Interviewer: The target is a DNA-binding response regulator from Lentisphaerota, possibly just one domain of it.

Target sequence: MKQITVLLADDHLVIRKGFRSLLETGGDFKVVGEAANGLQAVELALKLRPAVVVMDLSMPKLNGMEAARRILQQAAPPKVLILSAYDDDAYIEQAISLGASGYLIKQNSLDILSTAITEVYNGGSFYSPSIDKRLRDRQKGAPRQTHRSSRSGRKWKTDIHLT

Starting minibinder: MSEEERKKAGTIKRRLKKSIERLRKAKSDAPDKEKILKRRLNIANLIQDFLDNYLKNGIVSEEEIKDLEFMIFLVDEQGKKKQ

Computed backbone of the complex, before any changes:
């Protein structure tokens, strides 16, 4: 059984340990490291070479957006999945433009985090349902005839992002 | 640790006990949801271990109490979305 390797970056100990416990239940994931700040996240991503980094935005020393930017500039970088308490469009757009593979809202992430990590590991994109709805609604108003969202548009779980 | 923090920790402890009881019953009553409920129960037990160590050693900050409350909210609210 091949486990997806994950680095968790969040400066809140209880929250980070809770998500680690969630991921390690069931055997699909291995949390290979934990970072409490953005500089540590960049260092551990390089050293441990996880398949996926789950990244909080609000961290000391180096914020998560800048940490994601630096990680994504590494050779053969991990996939980066943002996990944030905030859903402002500017943060979401910045994360997408940096090449992050997903953006989850912490407040409703417990049941979808495992699916999101697997989807981005496999090369797709994943967004919390409310964010996904906002992105889809903008595509309806825009004349951009792209793949509605590249390869994840049809693979998103309907029951996760309808609300 | 302040008196306010101790009072909040007591409230958290009571809520957490109720959440664990509900999760154990739900897991027993719904074997088709065992994986999801096991994950939530594992998180609830972890929170209980943090809280027990906090009360014994008196070294939990207000920020950590807020983090405990957030994780309990996640465990309880995510269970409600399955209806």
């Amino acid at each position: 059984m091949k486990q997806i390797t994950v680095l968790l970056a969040d400066d809140h100990l209880v929250i980070r340990k809770g998500f680690r416990s969630l991921l390690e239940t069931g055997g699909d994931f291995k949390v290979v490291g934990e970072a409490a700040n953005g500089l540590q996240a960049v260092e551990l991503a390089l050293k441990l070479r996880p398949a996926v980094v789950v990244m909080d935005l609000s961290m000391p020393k180096l914020n998560g957006m800048e940490a994601a930017r630096r990680i994504l500039q590494q050779a053969a970088p991990p996939k980066v999945l943002i996990l944030s308490a905030y859903d402002d469009d500017a943060y979401i757009e910045q994360a997408i433009s940096l090449g992050a593979s997903g953006y989850l809202i912490k407040q409703n992430s417990l049941d979808i985090l495992s699916t999101a990590i697997t989807e981005v590991y496999n090369g797709g994109s994943f967004y919390s349902p409310s964010i996904d709805k906002r992105l889809r609604d903008r595509q309806k108003g825009a004349p951009r005839q792209t793949h509605r969202s590249s390869r994840s548009g049809r693979k998103w779980k309907t029951d996760i992002h309808l609300t | 640790m302040s008196e306010e923090e101790r009072k909040k920790a007591g409230t958290i402890k009571r809520r957490l006990k109720k959440s664990i009881e509900r999760l154990r019953k739900a897991k027993s009553d719904a074997p088709d949801k065992e994986k999801i409920l096991k994950r939530r129960l594992n998180i609830a037990n972890l929170i209980q271990d943090f809280l027990d160590n906090y009360l014994k050693n008196g070294i939990v900050s207000e920020e950590e109490i807020k983090d405990l409350e957030f994780m309990i909210f996640l465990v309880d609210e995510q269970g409600k979305k399955k209806q």

Designer: Every structure and binding outcome here is computed, and none is measured.

Interviewer: Does Lys35Asp + Phe50Trp in the binder favour binding or disfavour it?

Designer: Neither, the predictions suggest, so the starting design remains our template, the best so far. Both positions lie in helix 2, where neither Lys35 nor Asp35 steadily touches the target. Phe50 rests against the target's Leu13, Val14 and Lys17, while the bulkier tryptophan lets go of Val14.

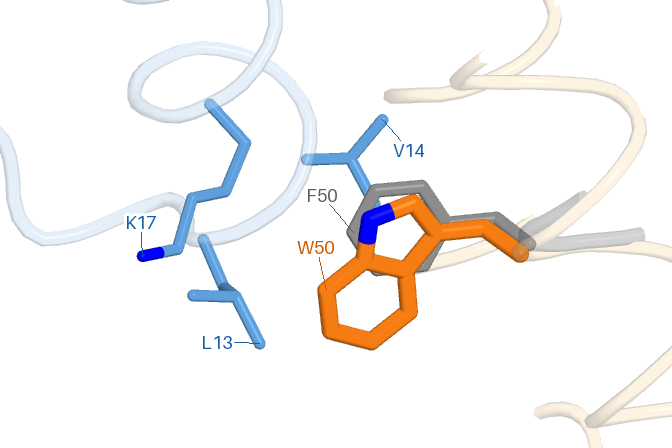
Phe50Trp beside target Leu13, Val14 and Lys17, with the old side chain gray, the new one orange and target residues blue. Dashes in these pictures mark polar contacts in a single prediction; only those that persist from model to model count as bonds in the text.

Interviewer: What is the expected affinity change for Phe70Met?

Designer: A large predicted decrease. Phe70, in helix 3, lies against the target's Ile15, Lys106 and Gln107. With methionine, the binder has no reliable modelled placement. A flexible chain may be a poor substitute for a flat, rigid ring here.

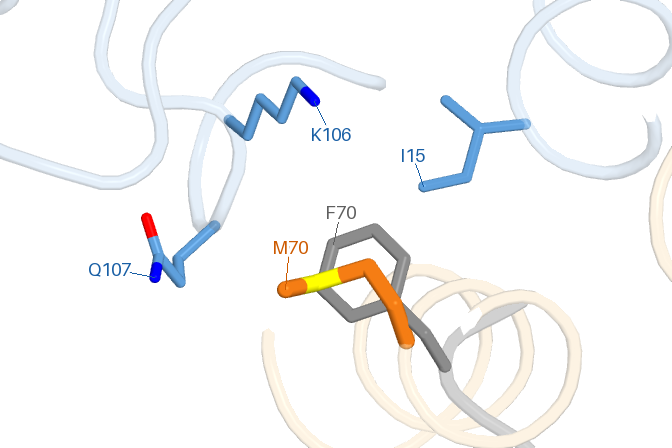
Phe70Met with target Ile15, Lys106 and Gln107.

Interviewer: Does Arg39Met show enhanced affinity over the template?

Designer: No, predicted affinity is greatly diminished. Arg39, in helix 2, leans on the target's Thr25, and the methionine candidate cannot be placed with confidence. Methionine is also long, so the missing polar tip may be what matters.

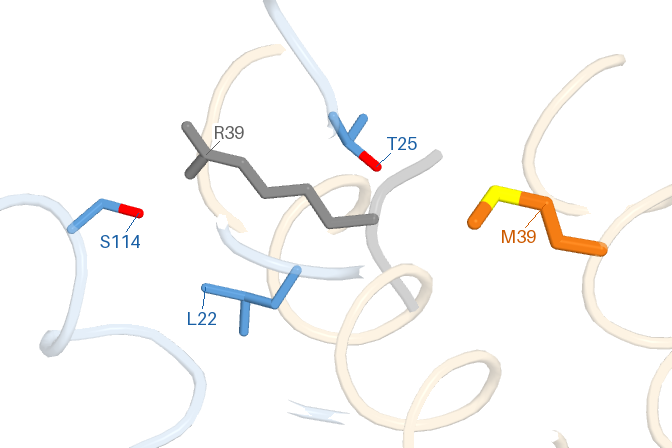
Arg39Met, laid onto the template's pose, with target Leu22, Thr25 and Ser114.

Interviewer: Would Phe70Gly make a stronger or a weaker candidate?

Designer: Much weaker, by prediction, and its position on the target is uncertain. Glycine leaves no side chain to meet the target's Ile15, Lys106 and Gln107, and it may also loosen the helix.

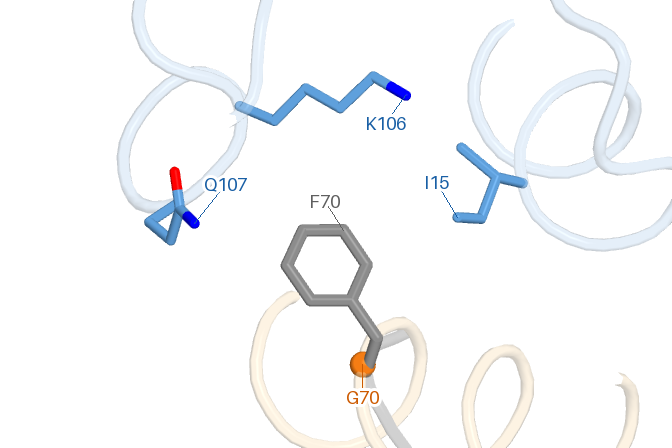
Phe70Gly, laid onto the template's pose, with target Ile15, Lys106 and Gln107.

Interviewer: Predict the consequence of Gln78Arg for target engagement.

Designer: Probably weaker engagement. Gln78, late in helix 3, has no lasting target contact, and the arginine candidate has no dependable placement, so the contacts don't explain the decline.

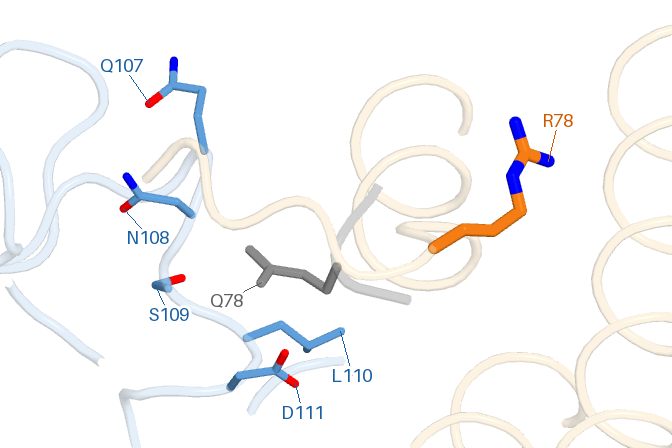
Gln78Arg, laid onto the template's pose, with the target stretch from Gln107 to Asp111.

Interviewer: Is binding favoured or disfavoured by Glu34Ala + Phe50Leu?

Designer: Favoured, in the predictions, and this becomes the template. Position 34, in helix 2, stays clear of the target with either residue. Leu50 keeps the target's Val14 but gives up Leu13 and Lys17. A smaller side chain might seat better, or alanine might steady the helix, but this pair can't separate those effects.

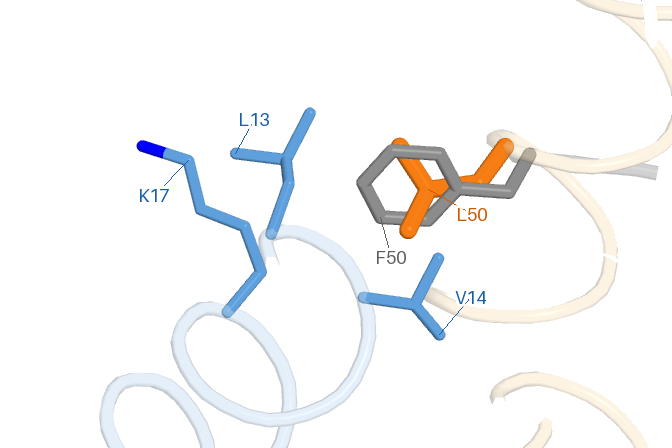
Phe50Leu with target Leu13, Val14 and Lys17.

Interviewer: How is affinity expected to change with Leu46Val?

Designer: It is predicted to increase, so Val46 is carried forward. Leu46, in helix 2, touches the target's Lys17, and valine meets Ser21 as well. The binder's Asn42 gains a backbone-mediated hydrogen bond with that serine, and Leu50 now reaches Lys17. The shorter side chain plausibly lets the helices settle closer.

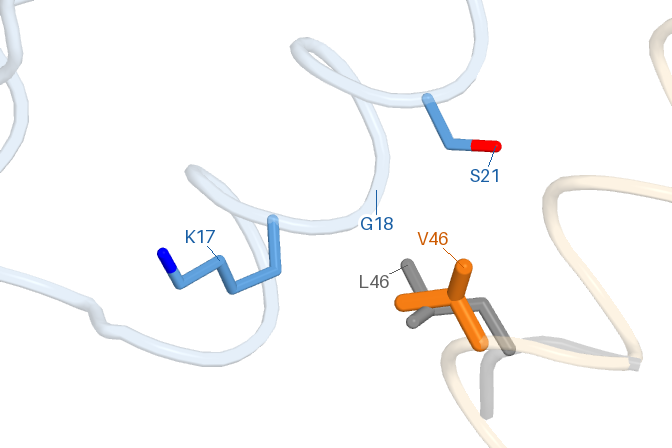
Leu46Val with target Lys17, Gly18 and Ser21.

Interviewer: Does Glu63Gln enhance affinity over the template?

Designer: No, computed affinity is comparable, and the template stands. Glu63, in helix 3, only grazes the target's His12 in this template. Glutamine sits against it more fully without evident benefit, which suggests the negative charge is dispensable.

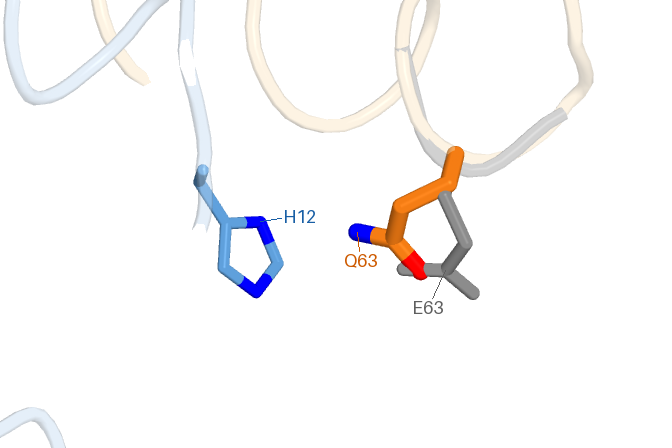
Glu63Gln with target His12.

Interviewer: Would Leu50Phe + Phe70Met bind more strongly or more weakly?

Designer: Far more weakly, the predictions say. Phe50 adds the target's Leu13, while Met70 keeps Ile15 and Lys106 but loses Gln107. The binder's Asn42 and Val46 both part from target Ser21, and its Asp67 leaves Val14. Phe70Met alone fared badly earlier, though both changes may contribute here.

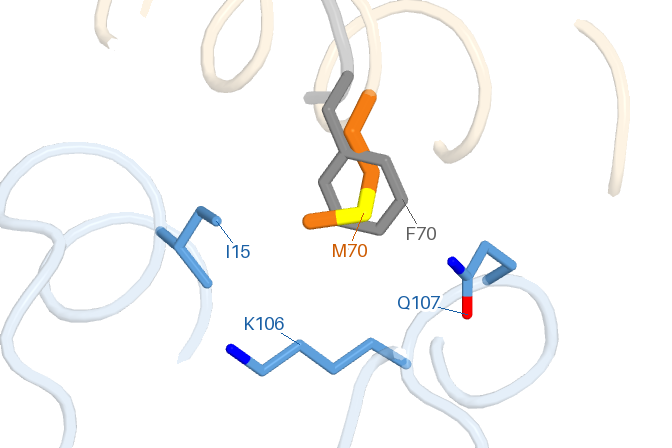
Phe70Met with target Ile15, Lys106 and Gln107.

Interviewer: What do you predict for target engagement with Lys81Asn?

Designer: Probably no change, so Lys81 stays. At this far end of helix 3, neither lysine nor asparagine holds a contact with the target.

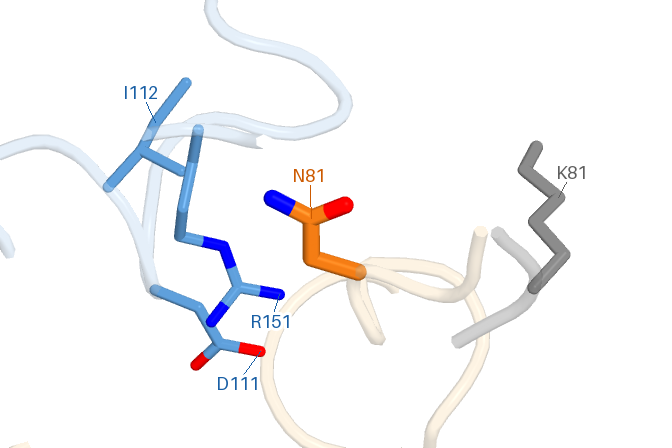
Lys81Asn, with the old binder laid onto the new pose, and target Asp111, Ile112 and Arg151.

Interviewer: Does Arg39Leu favour binding or disfavour it?

Designer: It strongly disfavours predicted binding. Arg39 now spans the target's Leu22 and Thr25, but leucine reaches only Leu22. The binder's Lys38 also loses target Thr25, Asn42 its bond to Ser21, and Val46 its contact with Lys17. As with methionine, a nonpolar side chain seems ill suited to this partly polar spot.

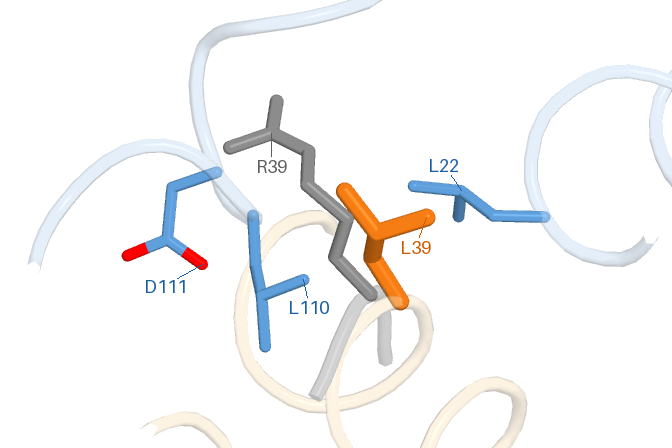
Arg39Leu, with the old binder laid onto the new pose, and target Leu22, Leu110 and Asp111.

Interviewer: What affinity change is expected from Leu50Phe alone?

Designer: A predicted decrease. The ring adds the target's Leu13 to Val14 and Lys17, but the binder's Asn42 loses its bond to Ser21 and Asp67 slips off Val14. The binder's Glu63 also nears the target's Asp11, a like charge. The extra bulk seems to shift the binder, so leucine itself appears to help in this template.

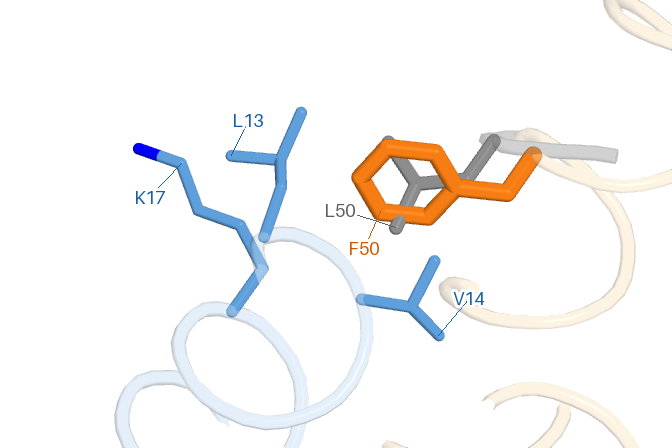
Leu50Phe with target Leu13, Val14 and Lys17.

Interviewer: Does Ile43Val + Leu68Asn show enhanced affinity?

Designer: No, modelled affinity is diminished. Ile43, in helix 2, covers the target's Gly18, Leu22 and Leu110, and valine falls short of Leu110. In helix 3, Leu68 rests on target Val14, which polar asparagine merely brushes. The binder's Ile47 picks up Val14, but Glu63 again approaches target Asp11. Both changes thin the hydrophobic contact, and either could be responsible.

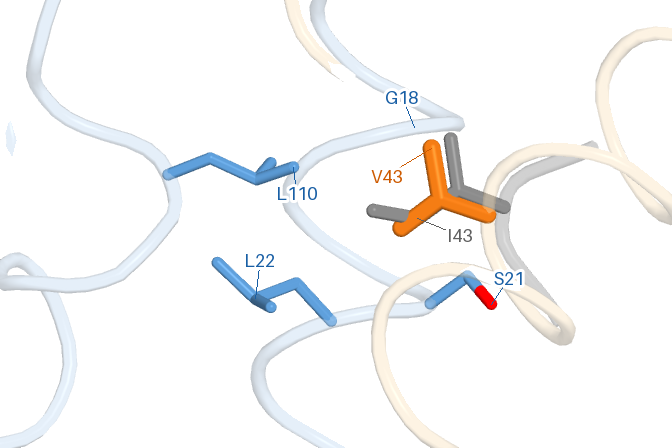
Ile43Val with target Gly18, Ser21, Leu22 and Leu110.

Interviewer: Is Val46Ile + Phe70Tyr a stronger or a weaker candidate?

Designer: Much weaker, as predicted here. Ile46 keeps the target's Lys17 but loses Ser21. Tyr70 retains the ring's contacts and adds hydrogen bonds to the backbone of target Lys106 and Gln107, while the binder's Met71 gains Val14. Those gains leave the size of the drop unexplained.

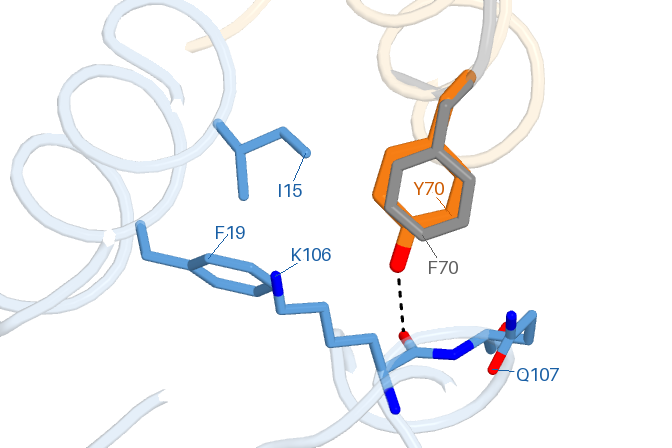
Phe70Tyr with target Ile15, Phe19, Lys106 and Gln107.

Interviewer: Predict the consequence of Phe70Tyr on its own.

Designer: Probably weaker engagement. Tyrosine keeps the same neighbours and hydrogen bonds to the target's Lys106 backbone, but the binder's Leu74 loses Gln107. Accommodating the hydroxyl may cost more than the bond returns. The drop is milder than for the pair, suggesting that Ile46 added to the harm.

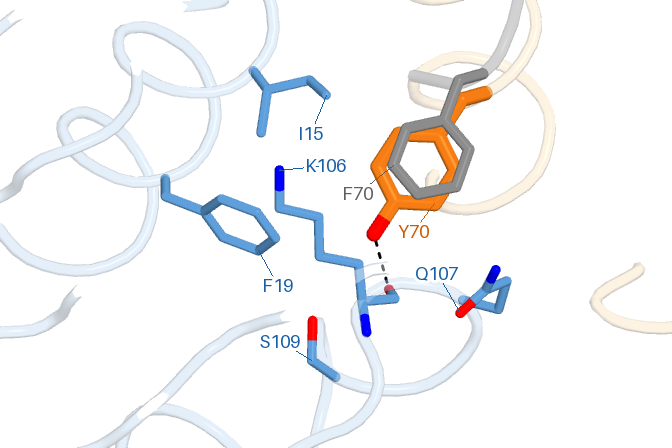
Phe70Tyr with target Ile15, Phe19, Lys106, Gln107 and Ser109.

Interviewer: Does Leu50Arg work for binding or against it?

Designer: Heavily against it, in the predictions. Arginine abandons the target's Val14 and Lys17 for Leu13, and the binder's Asn42 loses its bond to Ser21. A positive charge is probably unwelcome beside a lysine on an otherwise greasy patch.

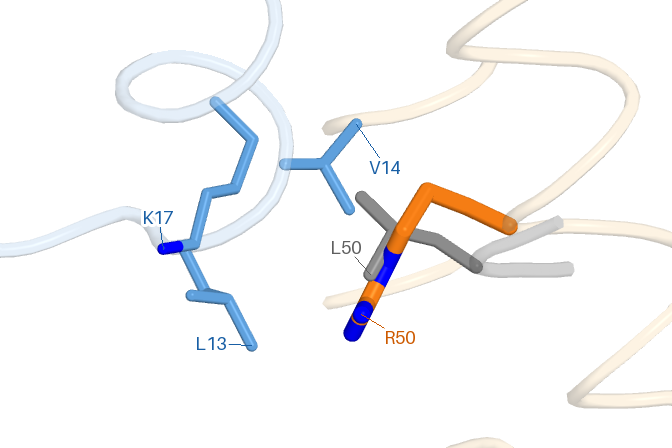
Leu50Arg with target Leu13, Val14 and Lys17.

Interviewer: What is the expected affinity change for Arg39Gln?

Designer: A predicted increase, making this the template. Glutamine keeps arginine's contacts with the target's Leu22 and Thr25, and adds hydrogen bonds to the Leu22 backbone and to Ser114. The binder's Gln78 also now meets target Asn108 and bonds to its backbone. The amide seems to satisfy polar partners that methionine and leucine cannot, and to fit them better than arginine.

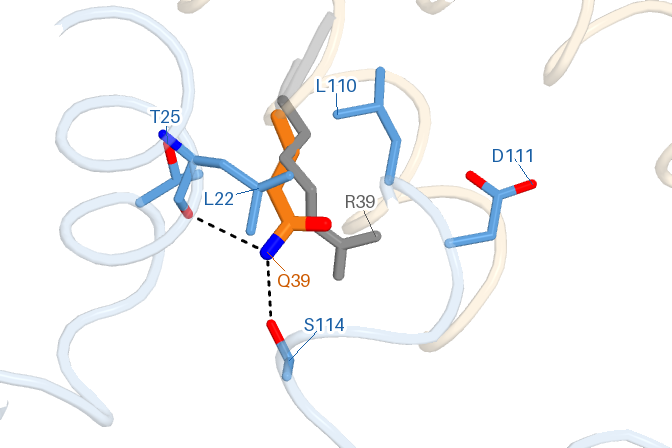
Arg39Gln with target Leu22, Thr25, Leu110, Asp111 and Ser114.

Interviewer: Which design is best overall?

Designer: That last one, carrying Glu34Ala + Arg39Gln + Leu46Val + Phe50Leu. It is predicted to bind far better than the start, with a confidently modelled interface.

Final sequence: MSEEERKKAGTIKRRLKKSIERLRKAKSDAPDKAKILKQRLNIANVIQDLLDNYLKNGIVSEEEIKDLEFMIFLVDEQGKKKQ

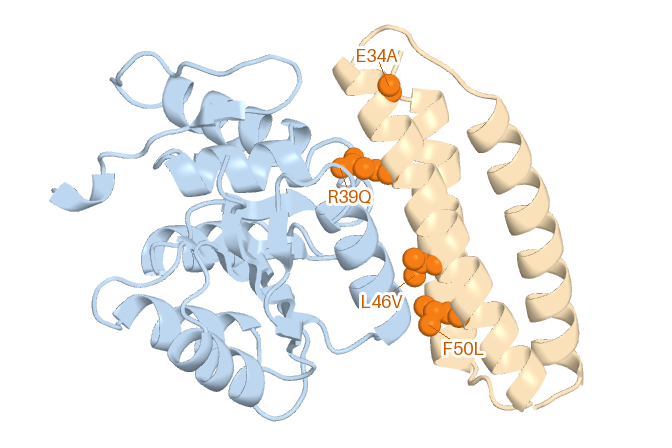
The final complex, with the target pale blue, the binder pale orange and side chains that differ from the start as orange spheres.

Interviewer: What does this target want from a binder?

Designer: The predictions favour two helices with closely fitted hydrophobic side chains. On helix 2, that means compact Val46 against the target's Lys17 and Ser21, Leu50 against Val14 and Lys17, and probably Ile43 reaching Leu110. On helix 3, it means phenylalanine at 70 against the target's Ile15, Lys106 and Gln107, supported by Leu68, Met71 and Leu74.

Around that core, they favour glutamine at binder position 39. In the final model, the binder's Asn42 hydrogen bonds with target Ser21 and Thr25, Glu63 and Asp67 with His12, and Gln78 with Asn108. Its Lys35 and Arg40 form salt bridges with target Asp28 and Asp111 respectively, though these polar contacts mostly go untested individually.

The predictions discourage methionine or leucine at 39, extra bulk at 46, phenylalanine or arginine at 50, arginine at 78, and methionine, glycine or tyrosine at 70. An added contact seems to help only when the rest of the interface stays seated.